# Changing a minibinder against the glycine cleavage system H protein

A tyrosine on a β-strand is the only aromatic residue at this site on the glycine cleavage system H protein from Dikarya. Around it lie valines, exposed backbone groups and many acidic side chains.

Target sequence: MLRTAIRPIARTATLAHRQTLIRAPFPALTRSVVTKRYTVEHEWVAFDDSTGLGTIGITDYAQKALGDVVYVEVSEQGTQVAKGEEMGAVESVKAASDIFAPVGGQIAEVNEALEDQPDLLNKSPEQDAMSTCAGWLAKIKLSNPGEFDELLNEDAYKAHCAGSEEAS

Starting binder, 73 residues: GDEEFIEKVRELFKEFKKAEKEYKKSGKKDKKLLEKLKRILEDFKELVKSSKDEEIRENLLKFHMREFIKVLQ

A model of the two together, with the target as the first chain:
């Protein structure tokens, strides 16, 4: 006859009262850092490292070369774009220029004011988060923030523009 | 350029692009939208002729008229 040894391991668990931690909000004085960089295609990106959002537009150099803007098209909110992918177009009385995504990610917001006021690109091309009359194009939630670090800083972009003028 | 002329160009572009989107959404089967697009194109041709600036006329015809016509094909 084999003796079966049963070892009951019983643990009495004390049910602790579950409290949802409700903290009074402590206003933290945090600084978001917004840094601006550029492409050789004359787009700018203002990247907010606290939100991961990049606001994009065209430079003052670009709008001067285009002349009077008559129509702006940007890919719809929610569209996924790769760095360098066409994401829209700017049409002026002189020309049309494609907009290339300066960074990859998802389009989080489109500047709908440009439908009625495409000349905001002429008047305020580099205004990014101003209240009502800014000429930014779109906001992208960056998939890879490292792509922003590959863009031109202000000094490198100015050198690019100056070199282009001398080559002509 | 003439600010009044440029604003008229903006209105025509807005109207054409809006109608084009609805026309494509219908699968290019809505004859009312097609006729609206043709009307806007004729209005655009007349507006371009009214410009006193030959360079602007040439650029609008060369770069933009061609793209509008492709929508009707």
């Amino acid at each position: 006859m084999l003796r079966t040894a049963i070892r009951p391991i019983a643990r009495t668990a004390t049910l602790a009262h579950r409290q949802t931690l409700i903290r009074a909000p402590f206003p933290a004085l945090t600084r978001s850092v917004v840094t601006k960089r550029y492409t050789v295609e004359h787009e700018w990106v203002a990247f907010d490292d606290s939100t991961g959002l990049g606001t994009i537009g065209i430079t003052d150099y670009a709008q001067k070369a285009l002349g009077d803007v008559v129509y702006v098209e940007v890919s719809e909110q929610g569209t996924q774009v790769a760095k360098g992918e066409e994401m829209g177009a700017v049409e002026s009385v002189k020309a049309a220029s494609d907009i290339f995504a300066p960074v990859g990610g998802q389009i989080a917001e489109v500047n709908e004011a440009l439908e009625d006021q495409p000349d905001l690109l002429n008047k305020s091309p580099e205004q990014d988060a101003m209240s009502t009359c800014a000429g930014w194009l779109a906001k992208i939630k960056l998939s890879n923030p490292g792509e922003f670090d590959e863009l031109l800083n202000e000094d490198a972009y100015k050198a690019h523009c100056a070199g282009s003028e001398e080559a002509s | 350029g003439d600010e009044e002329f440029i604003e008229k160009v903006r209105e025509l572009f807005k109207e054409f692009k809006k109608a084009e989107k609805e026309y494509k959404k219908s699968g290019k089967k809505d004859k009312k939208l097609l006729e609206k697009l043709k009307r806007i194109l004729e209005d655009f041709k007349e507006l371009v002729k009214s410009s006193k600036d030959e360079e602007i006329r040439e650029n609008l015809l060369k770069f933009h008229m061609r793209e509008f016509i492709k929508v009707l094909q």

The binder meets the target with its first and third helices. Each trial changes the binder of the best design so far and is compared with that design. All structures and outcomes here are model predictions, and none has been tested by experiment.

## Trial 1: p.Ile6Pro, p.Lys14Ile and p.Leu60Ile

In helix 1, Ile6 rests against target Asp68 and Val93, and Lys14 forms a salt bridge with target Asp116. Leu60, in helix 3, also touches target Val93.

The combination is predicted to be strongly deleterious and is dropped. No reliable complex emerges, so contacts cannot explain why. Proline probably disturbs the helix, and isoleucine cannot keep a salt bridge, but no change is isolated.

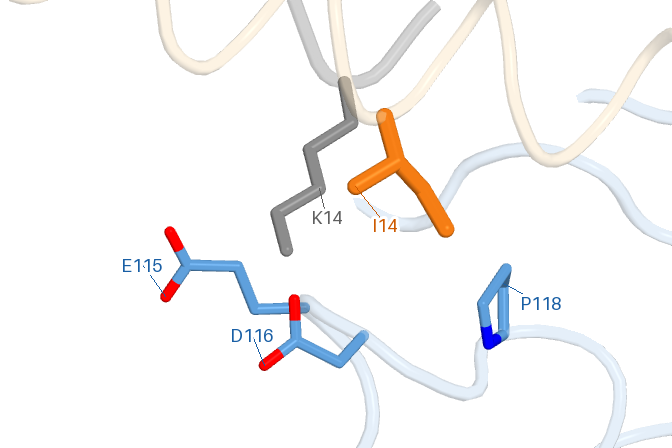
The p.Lys14Ile site with target Glu115, Asp116 and Pro118, with the old side chain gray, the new one orange and target residues blue. Here and below, any dashes link polar atoms that lie close in one sampled model; the text goes by what most predictions agree on, which may be fewer bonds.

## Trial 2: p.Lys17Gln and p.Glu42Asp

Lys17, in helix 1, lies against target Tyr71 and pairs with target Glu91. Glu42, in helix 2, makes no lasting contact.

The result is a predicted gain, and both changes are carried forward. Gln17 touches target Tyr71 and Glu115 and hydrogen-bonds to the backbone of target Val72, while Asp42 stays off the interface. The binder shifts, pairing its Lys21 with target Glu115 and bonding its Asn59 to target Glu91 and the Ser92 backbone. An amide both donates and accepts hydrogen bonds, which may suit an exposed strand.

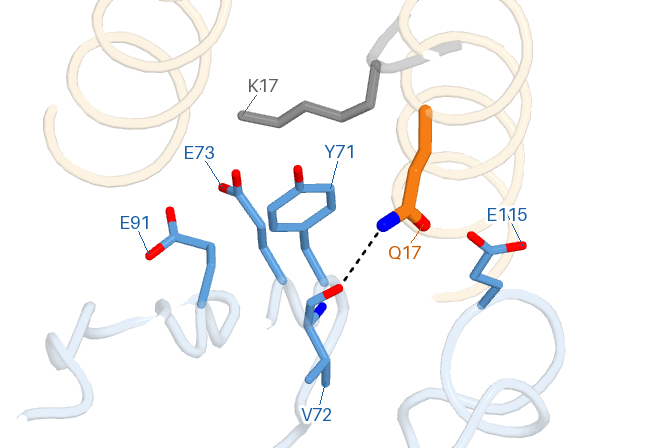
The p.Lys17Gln site with target Tyr71, Val72, Glu91 and Glu115.

## Trial 3: p.Val9Ile, p.Phe63Tyr and p.Arg66Ser

Val9, in helix 1, touches target Val70. In helix 3, Phe63 covers target Tyr71, Ala89, Glu91 and Ala96, and Arg66 forms salt bridges with target Glu86 and Asp98.

The variant is far inferior by the score and is discarded. It cannot be placed on the target with confidence. Serine cannot replace arginine's charge, and the two larger side chains may crowd the interface.

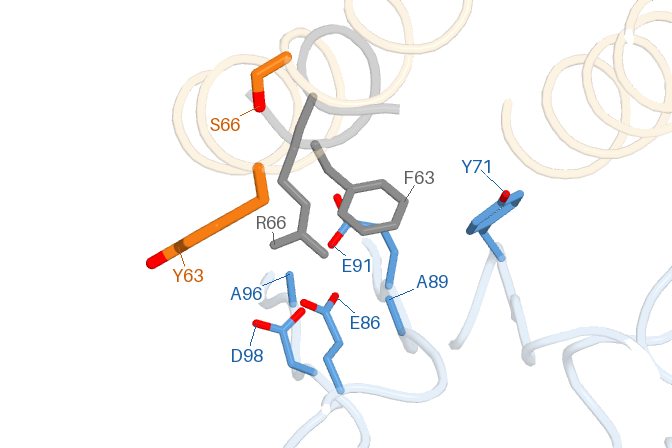
The p.Phe63Tyr and p.Arg66Ser sites, laid onto the earlier design's pose, with target Tyr71, Glu86, Glu91 and Asp98.

## Trial 4: p.Phe63Tyr

This single change adds a hydroxyl to the ring that lies over target Tyr71, Ala89, Glu91 and Ala96.

The modelled interaction gets much weaker, so phenylalanine stays. Of those neighbours, Tyr63 keeps only Ala96. Binder Asn59 trades its hydrogen bonds to target Glu91, Ser92 and Val93 for one to the Lys94 backbone. The hydroxyl probably fits poorly here and displaces the adjacent part of the helix.

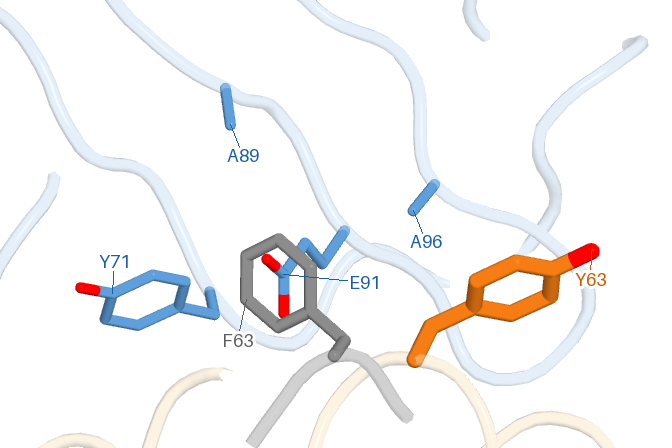
The p.Phe63Tyr site with target Tyr71, Ala89, Glu91 and Ala96.

## Trial 5: p.Phe63Ile

The same ring, spanning target Tyr71 to Ala96, gives way to a shorter, branched side chain.

A large predicted loss follows, and the variant is set aside. Ile63 reaches target Glu91 and Ala96 but not Tyr71 or Ala89. Target Glu91 also loses its hydrogen bond with binder Asn59 and now sits close to binder Glu67. The cost may come from these facing negative charges as well as from reduced packing.

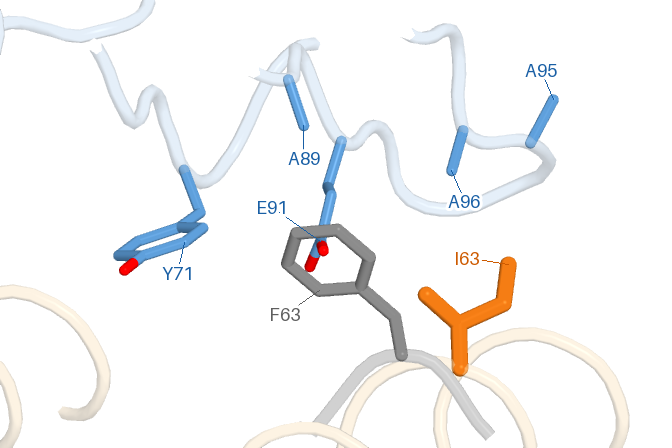
The p.Phe63Ile site with target Tyr71, Ala89, Glu91 and Ala96.

## Trial 6: p.Lys14His, p.Gln17Met and p.Lys70Asn

Lys14 pairs with target Asp116, and Gln17 contacts target Tyr71, Glu115 and the Val72 backbone. Binder Lys70, in helix 3, only grazes target Glu73 and Glu86.

This design is predicted to bind much more weakly and is not kept. His14 hydrogen-bonds to target Asp116, Met17 retains only target Tyr71, and Asn70 has no stable partner. Losing both the backbone hydrogen bond and a salt bridge is a plausible cause.

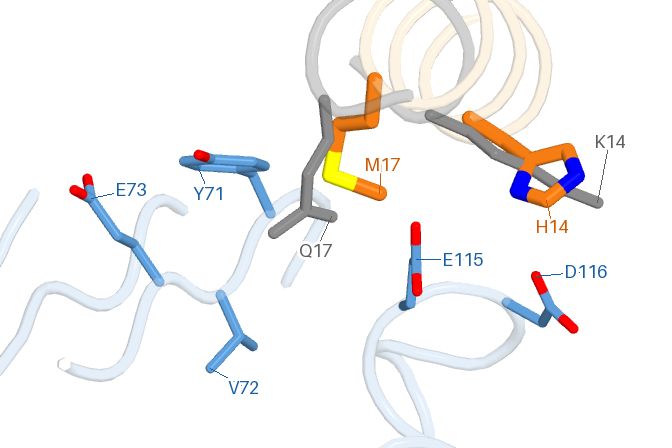
The p.Gln17Met and p.Lys14His sites with target Tyr71, Val72, Glu115 and Asp116.

## Trial 7: p.Ile6Thr, p.Phe63Ile and p.Glu67His

Ile6 touches target Asp68, and Phe63 covers target Tyr71, Ala89, Glu91 and Ala96. Glu67, a turn further along helix 3, leans on target Tyr71 near the similarly charged Glu73.

The set is predicted to be beneficial, and all three changes are carried forward. Thr6 touches target Asp68 and Val93, and Ile63 touches target Glu91. His67 lies against target Tyr71 and hydrogen-bonds to Glu91, which also gains a salt bridge from binder Arg66.

Since p.Phe63Ile alone is a predicted loss, its effect evidently depends on context. Replacing the nearby acid with a hydrogen-bond donor may remove the repulsion seen in trial 5, though Thr6 could also contribute.

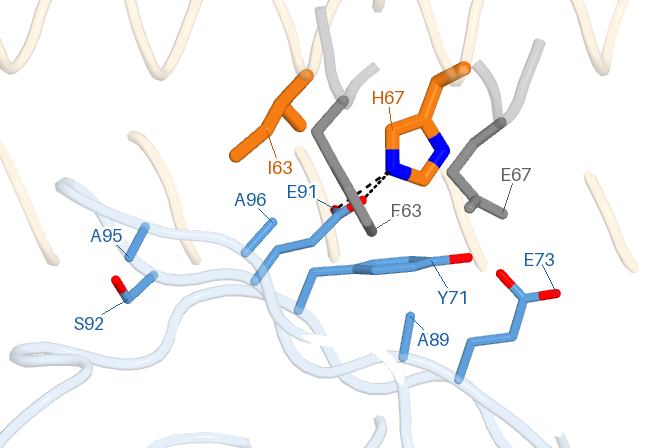
The p.Phe63Ile and p.Glu67His sites with target Tyr71, Glu73 and Glu91.

## Trial 8: p.Phe13Leu and p.Leu60Trp

Phe13, in helix 1, sits against target Val70 and Tyr71, while Leu60 meets target Val93.

The pair is far inferior by the score and is dropped. Leu13 keeps both neighbours, but Trp60 hardly reaches target Val93. Binder Gln17 and Asn59 lose their bonds to the backbone of target Val72 and Ser92, respectively. Tryptophan's bulk may unseat the binder, although the two effects cannot be separated.

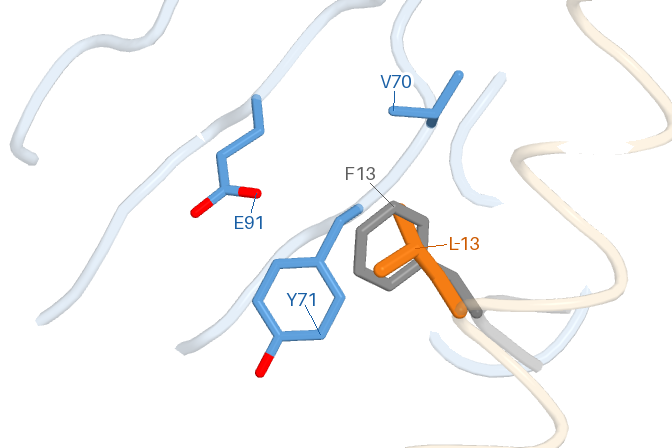
The p.Phe13Leu site with target Val70, Tyr71 and Glu91.

## Trial 9: p.Ile56Glu, p.Leu60Lys and p.Arg66Tyr

Ile56 and Leu60 both meet target Val93 from helix 3. Arg66 pairs with target Glu86, Glu91 and Asp98.

The predicted loss is large, and nothing is retained. There is no dependable pose to inspect. Placing charges beside a valine while removing the partner of an acidic cluster probably mismatches both surfaces.

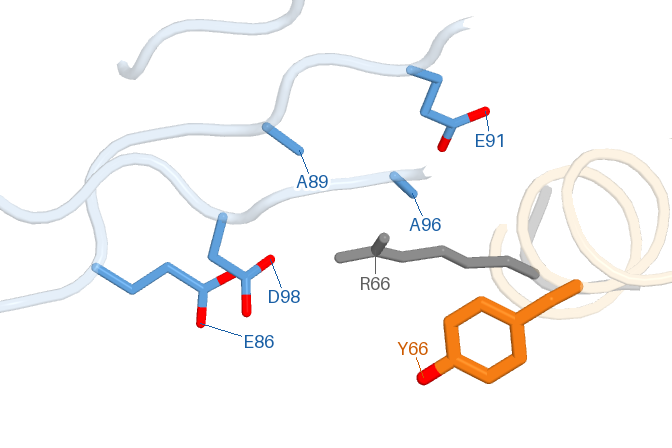
The p.Arg66Tyr site with target Glu86, Glu91 and Asp98.

## Trial 10: p.Lys14Glu, p.Lys21Tyr and p.Asn59Val

In helix 1, Lys14 touches target Asp116, and Lys21 pairs with target Glu112 and Glu115. Asn59, in helix 3, bonds to the backbone of target Ser92 and Val93 and rests on Lys94 and Ala95.

These changes are predicted to be strongly deleterious and are discarded. The binder's placement becomes uncertain. Likely causes are an acid facing target Asp116, lost salt bridges, and a valine side chain unable to hydrogen-bond to the loop.

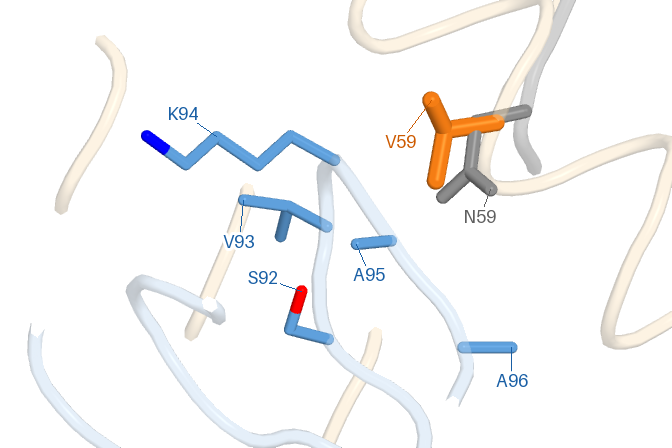
The p.Asn59Val site, laid onto the earlier design's pose, with target Ser92 through Ala96.

## Trial 11: p.Phe13Val and p.Lys21Phe

Phe13 contacts target Val70 and Tyr71, and Lys21 bridges target Glu112 and Glu115.

The modelled interaction gets far weaker, so neither change is kept. Val13 touches only target Tyr71, and Phe21 finds no steady partner. Binder Gln17 loses its backbone bond, and binder Arg66 parts from target Asp98. The missing lysine charge may matter, as may valine's short reach and low helix propensity.

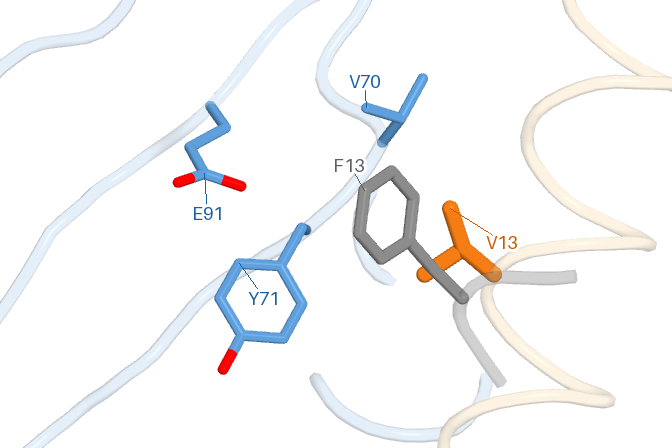
The p.Phe13Val site with target Val70, Tyr71 and Glu91.

## Trial 12: p.Glu20Asn, p.Lys21Tyr and p.Arg66Leu

Glu20, in helix 1, just brushes target Tyr71. Lys21 pairs with target Glu112 and Glu115, and Arg66 with target Glu86, Glu91 and Asp98.

A large predicted loss leaves the best design so far unchanged. No trustworthy contacts are available, but removing positive charge opposite both acidic patches is a reasonable explanation.

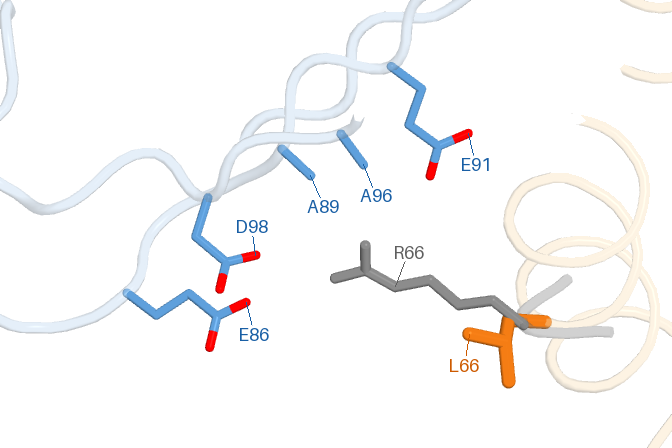
The p.Arg66Leu site with target Glu86, Glu91 and Asp98.

## Trial 13: p.Gly1Ser and p.Leu41Arg

Gly1, at the binder's tip, makes marginal contact with target Asp68. Leu41, in helix 2, has no regular target partner.

The variant is inferior by the score and is dropped. Neither new residue engages the target steadily. Binder Arg10 gains a salt bridge to target Asp119, while binder Arg66 and Lys70 lose theirs to target Asp98 and Glu73. Contacts at the changed positions do not explain the result, so the effect may be indirect.

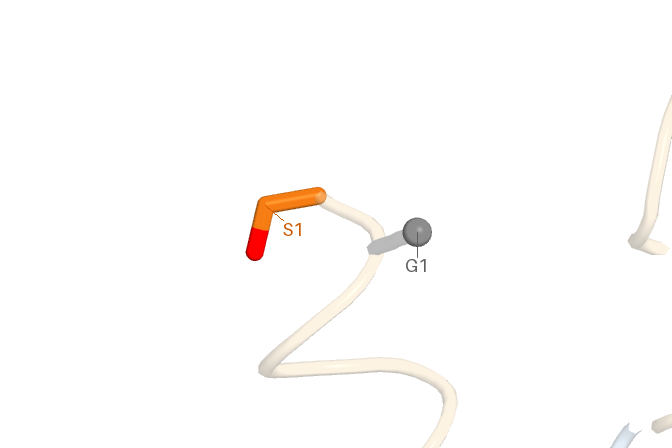
The p.Gly1Ser site, with the old binder laid onto the new pose and no target residue near enough to draw.

## Trial 14: p.Phe13Met

The ring of Phe13, against target Val70 and Tyr71, becomes a flexible, unbranched side chain.

The design is predicted to bind much more tightly, and the change is carried forward. Met13 keeps target Tyr71 but loses Val70, so the contacts alone do not explain the gain. Methionine may settle against the tyrosine more comfortably than a rigid ring does. Leucine and valine appear here only alongside other changes, which prevents a clean comparison.

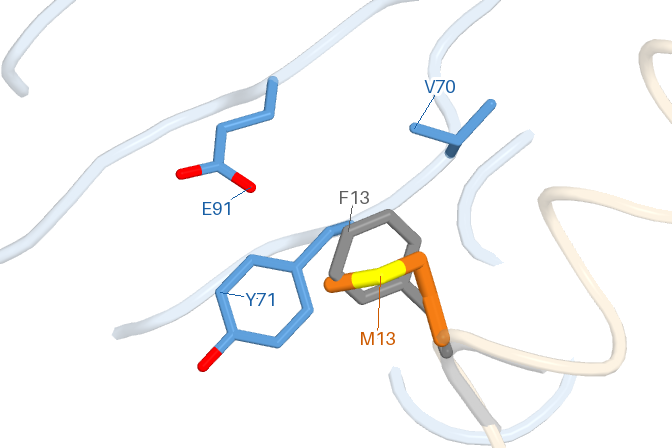
The p.Phe13Met site with target Val70, Tyr71 and Glu91.

## Trial 15: p.Leu60Lys and p.Arg66Leu

Leu60 rests on target Val93, and Arg66 pairs with target Glu91 and Asp98.

The pair is predicted to be strongly deleterious and is not kept. Lys60 still touches target Val93 and adds a bond to the Ser92 backbone, but Leu66 makes no lasting contact. Binder Lys18 loses its salt bridge to target Asp116, and binder Glu20 its hydrogen bond to target Tyr71. Losing arginine is a likely cause, though partly burying lysine may also be costly.

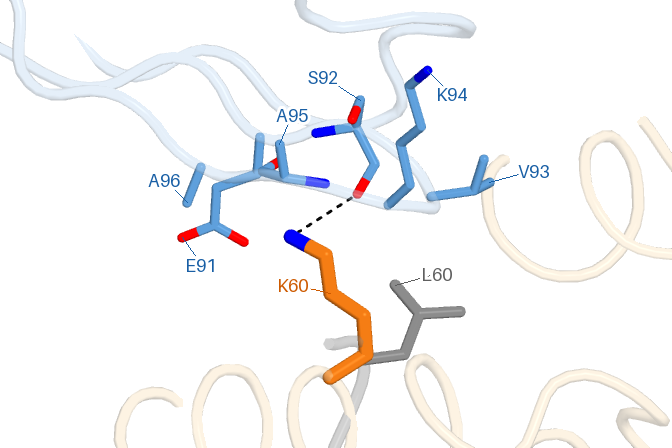
The p.Leu60Lys site with target Glu91 through Ala96.

## The final design

The best design overall comes from trial 14 and carries p.Ile6Thr, p.Phe13Met, p.Lys17Gln, p.Glu42Asp, p.Phe63Ile and p.Glu67His. It is far superior to the start by the score, and its interface is predicted with confidence.

Final sequence: GDEEFTEKVRELMKEFQKAEKEYKKSGKKDKKLLEKLKRILDDFKELVKSSKDEEIRENLLKIHMRHFIKVLQ

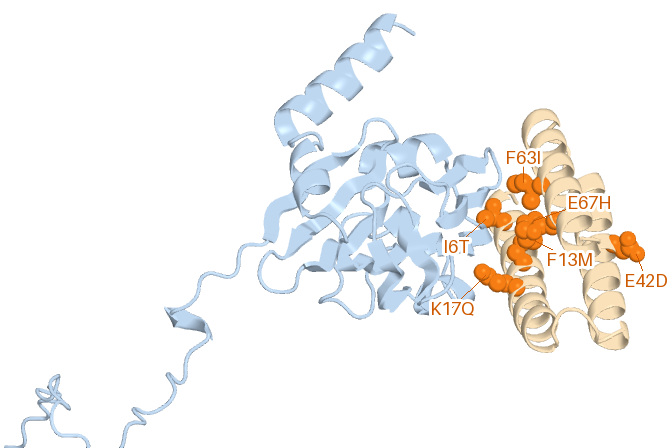
The whole final complex, with the target pale blue, the binder pale orange and side chains that differ from the start as orange spheres.

## What this target wants from a binder

The predictions favor moderately sized nonpolar side chains at the centre: binder Met13 on target Tyr71, Val9 on target Val70, and Ile56 and Leu60 on target Val93. Methionine at 13 is the only gain traced to a single change.

Around that centre, they favor amides that bond to backbone, with binder Gln17 reaching target Val72 and binder Asn59 reaching target Ser92 and Val93. The acidic rim suits positive or hydrogen-bonding partners: binder Lys21 for target Glu112 and Glu115, Arg66 for target Glu91 and Asp98, and His67 for target Glu91. Isoleucine at 63 is favored only in the company of Thr6 and His67.

The predictions disfavor tyrosine at 63 in the setting tried. Less certainly, because the changes come in groups, they argue against proline in helix 1, bulky or charged residues facing target Val93, nonpolar replacements for the two amides, and loss of positive charge at binder positions 21 and 66.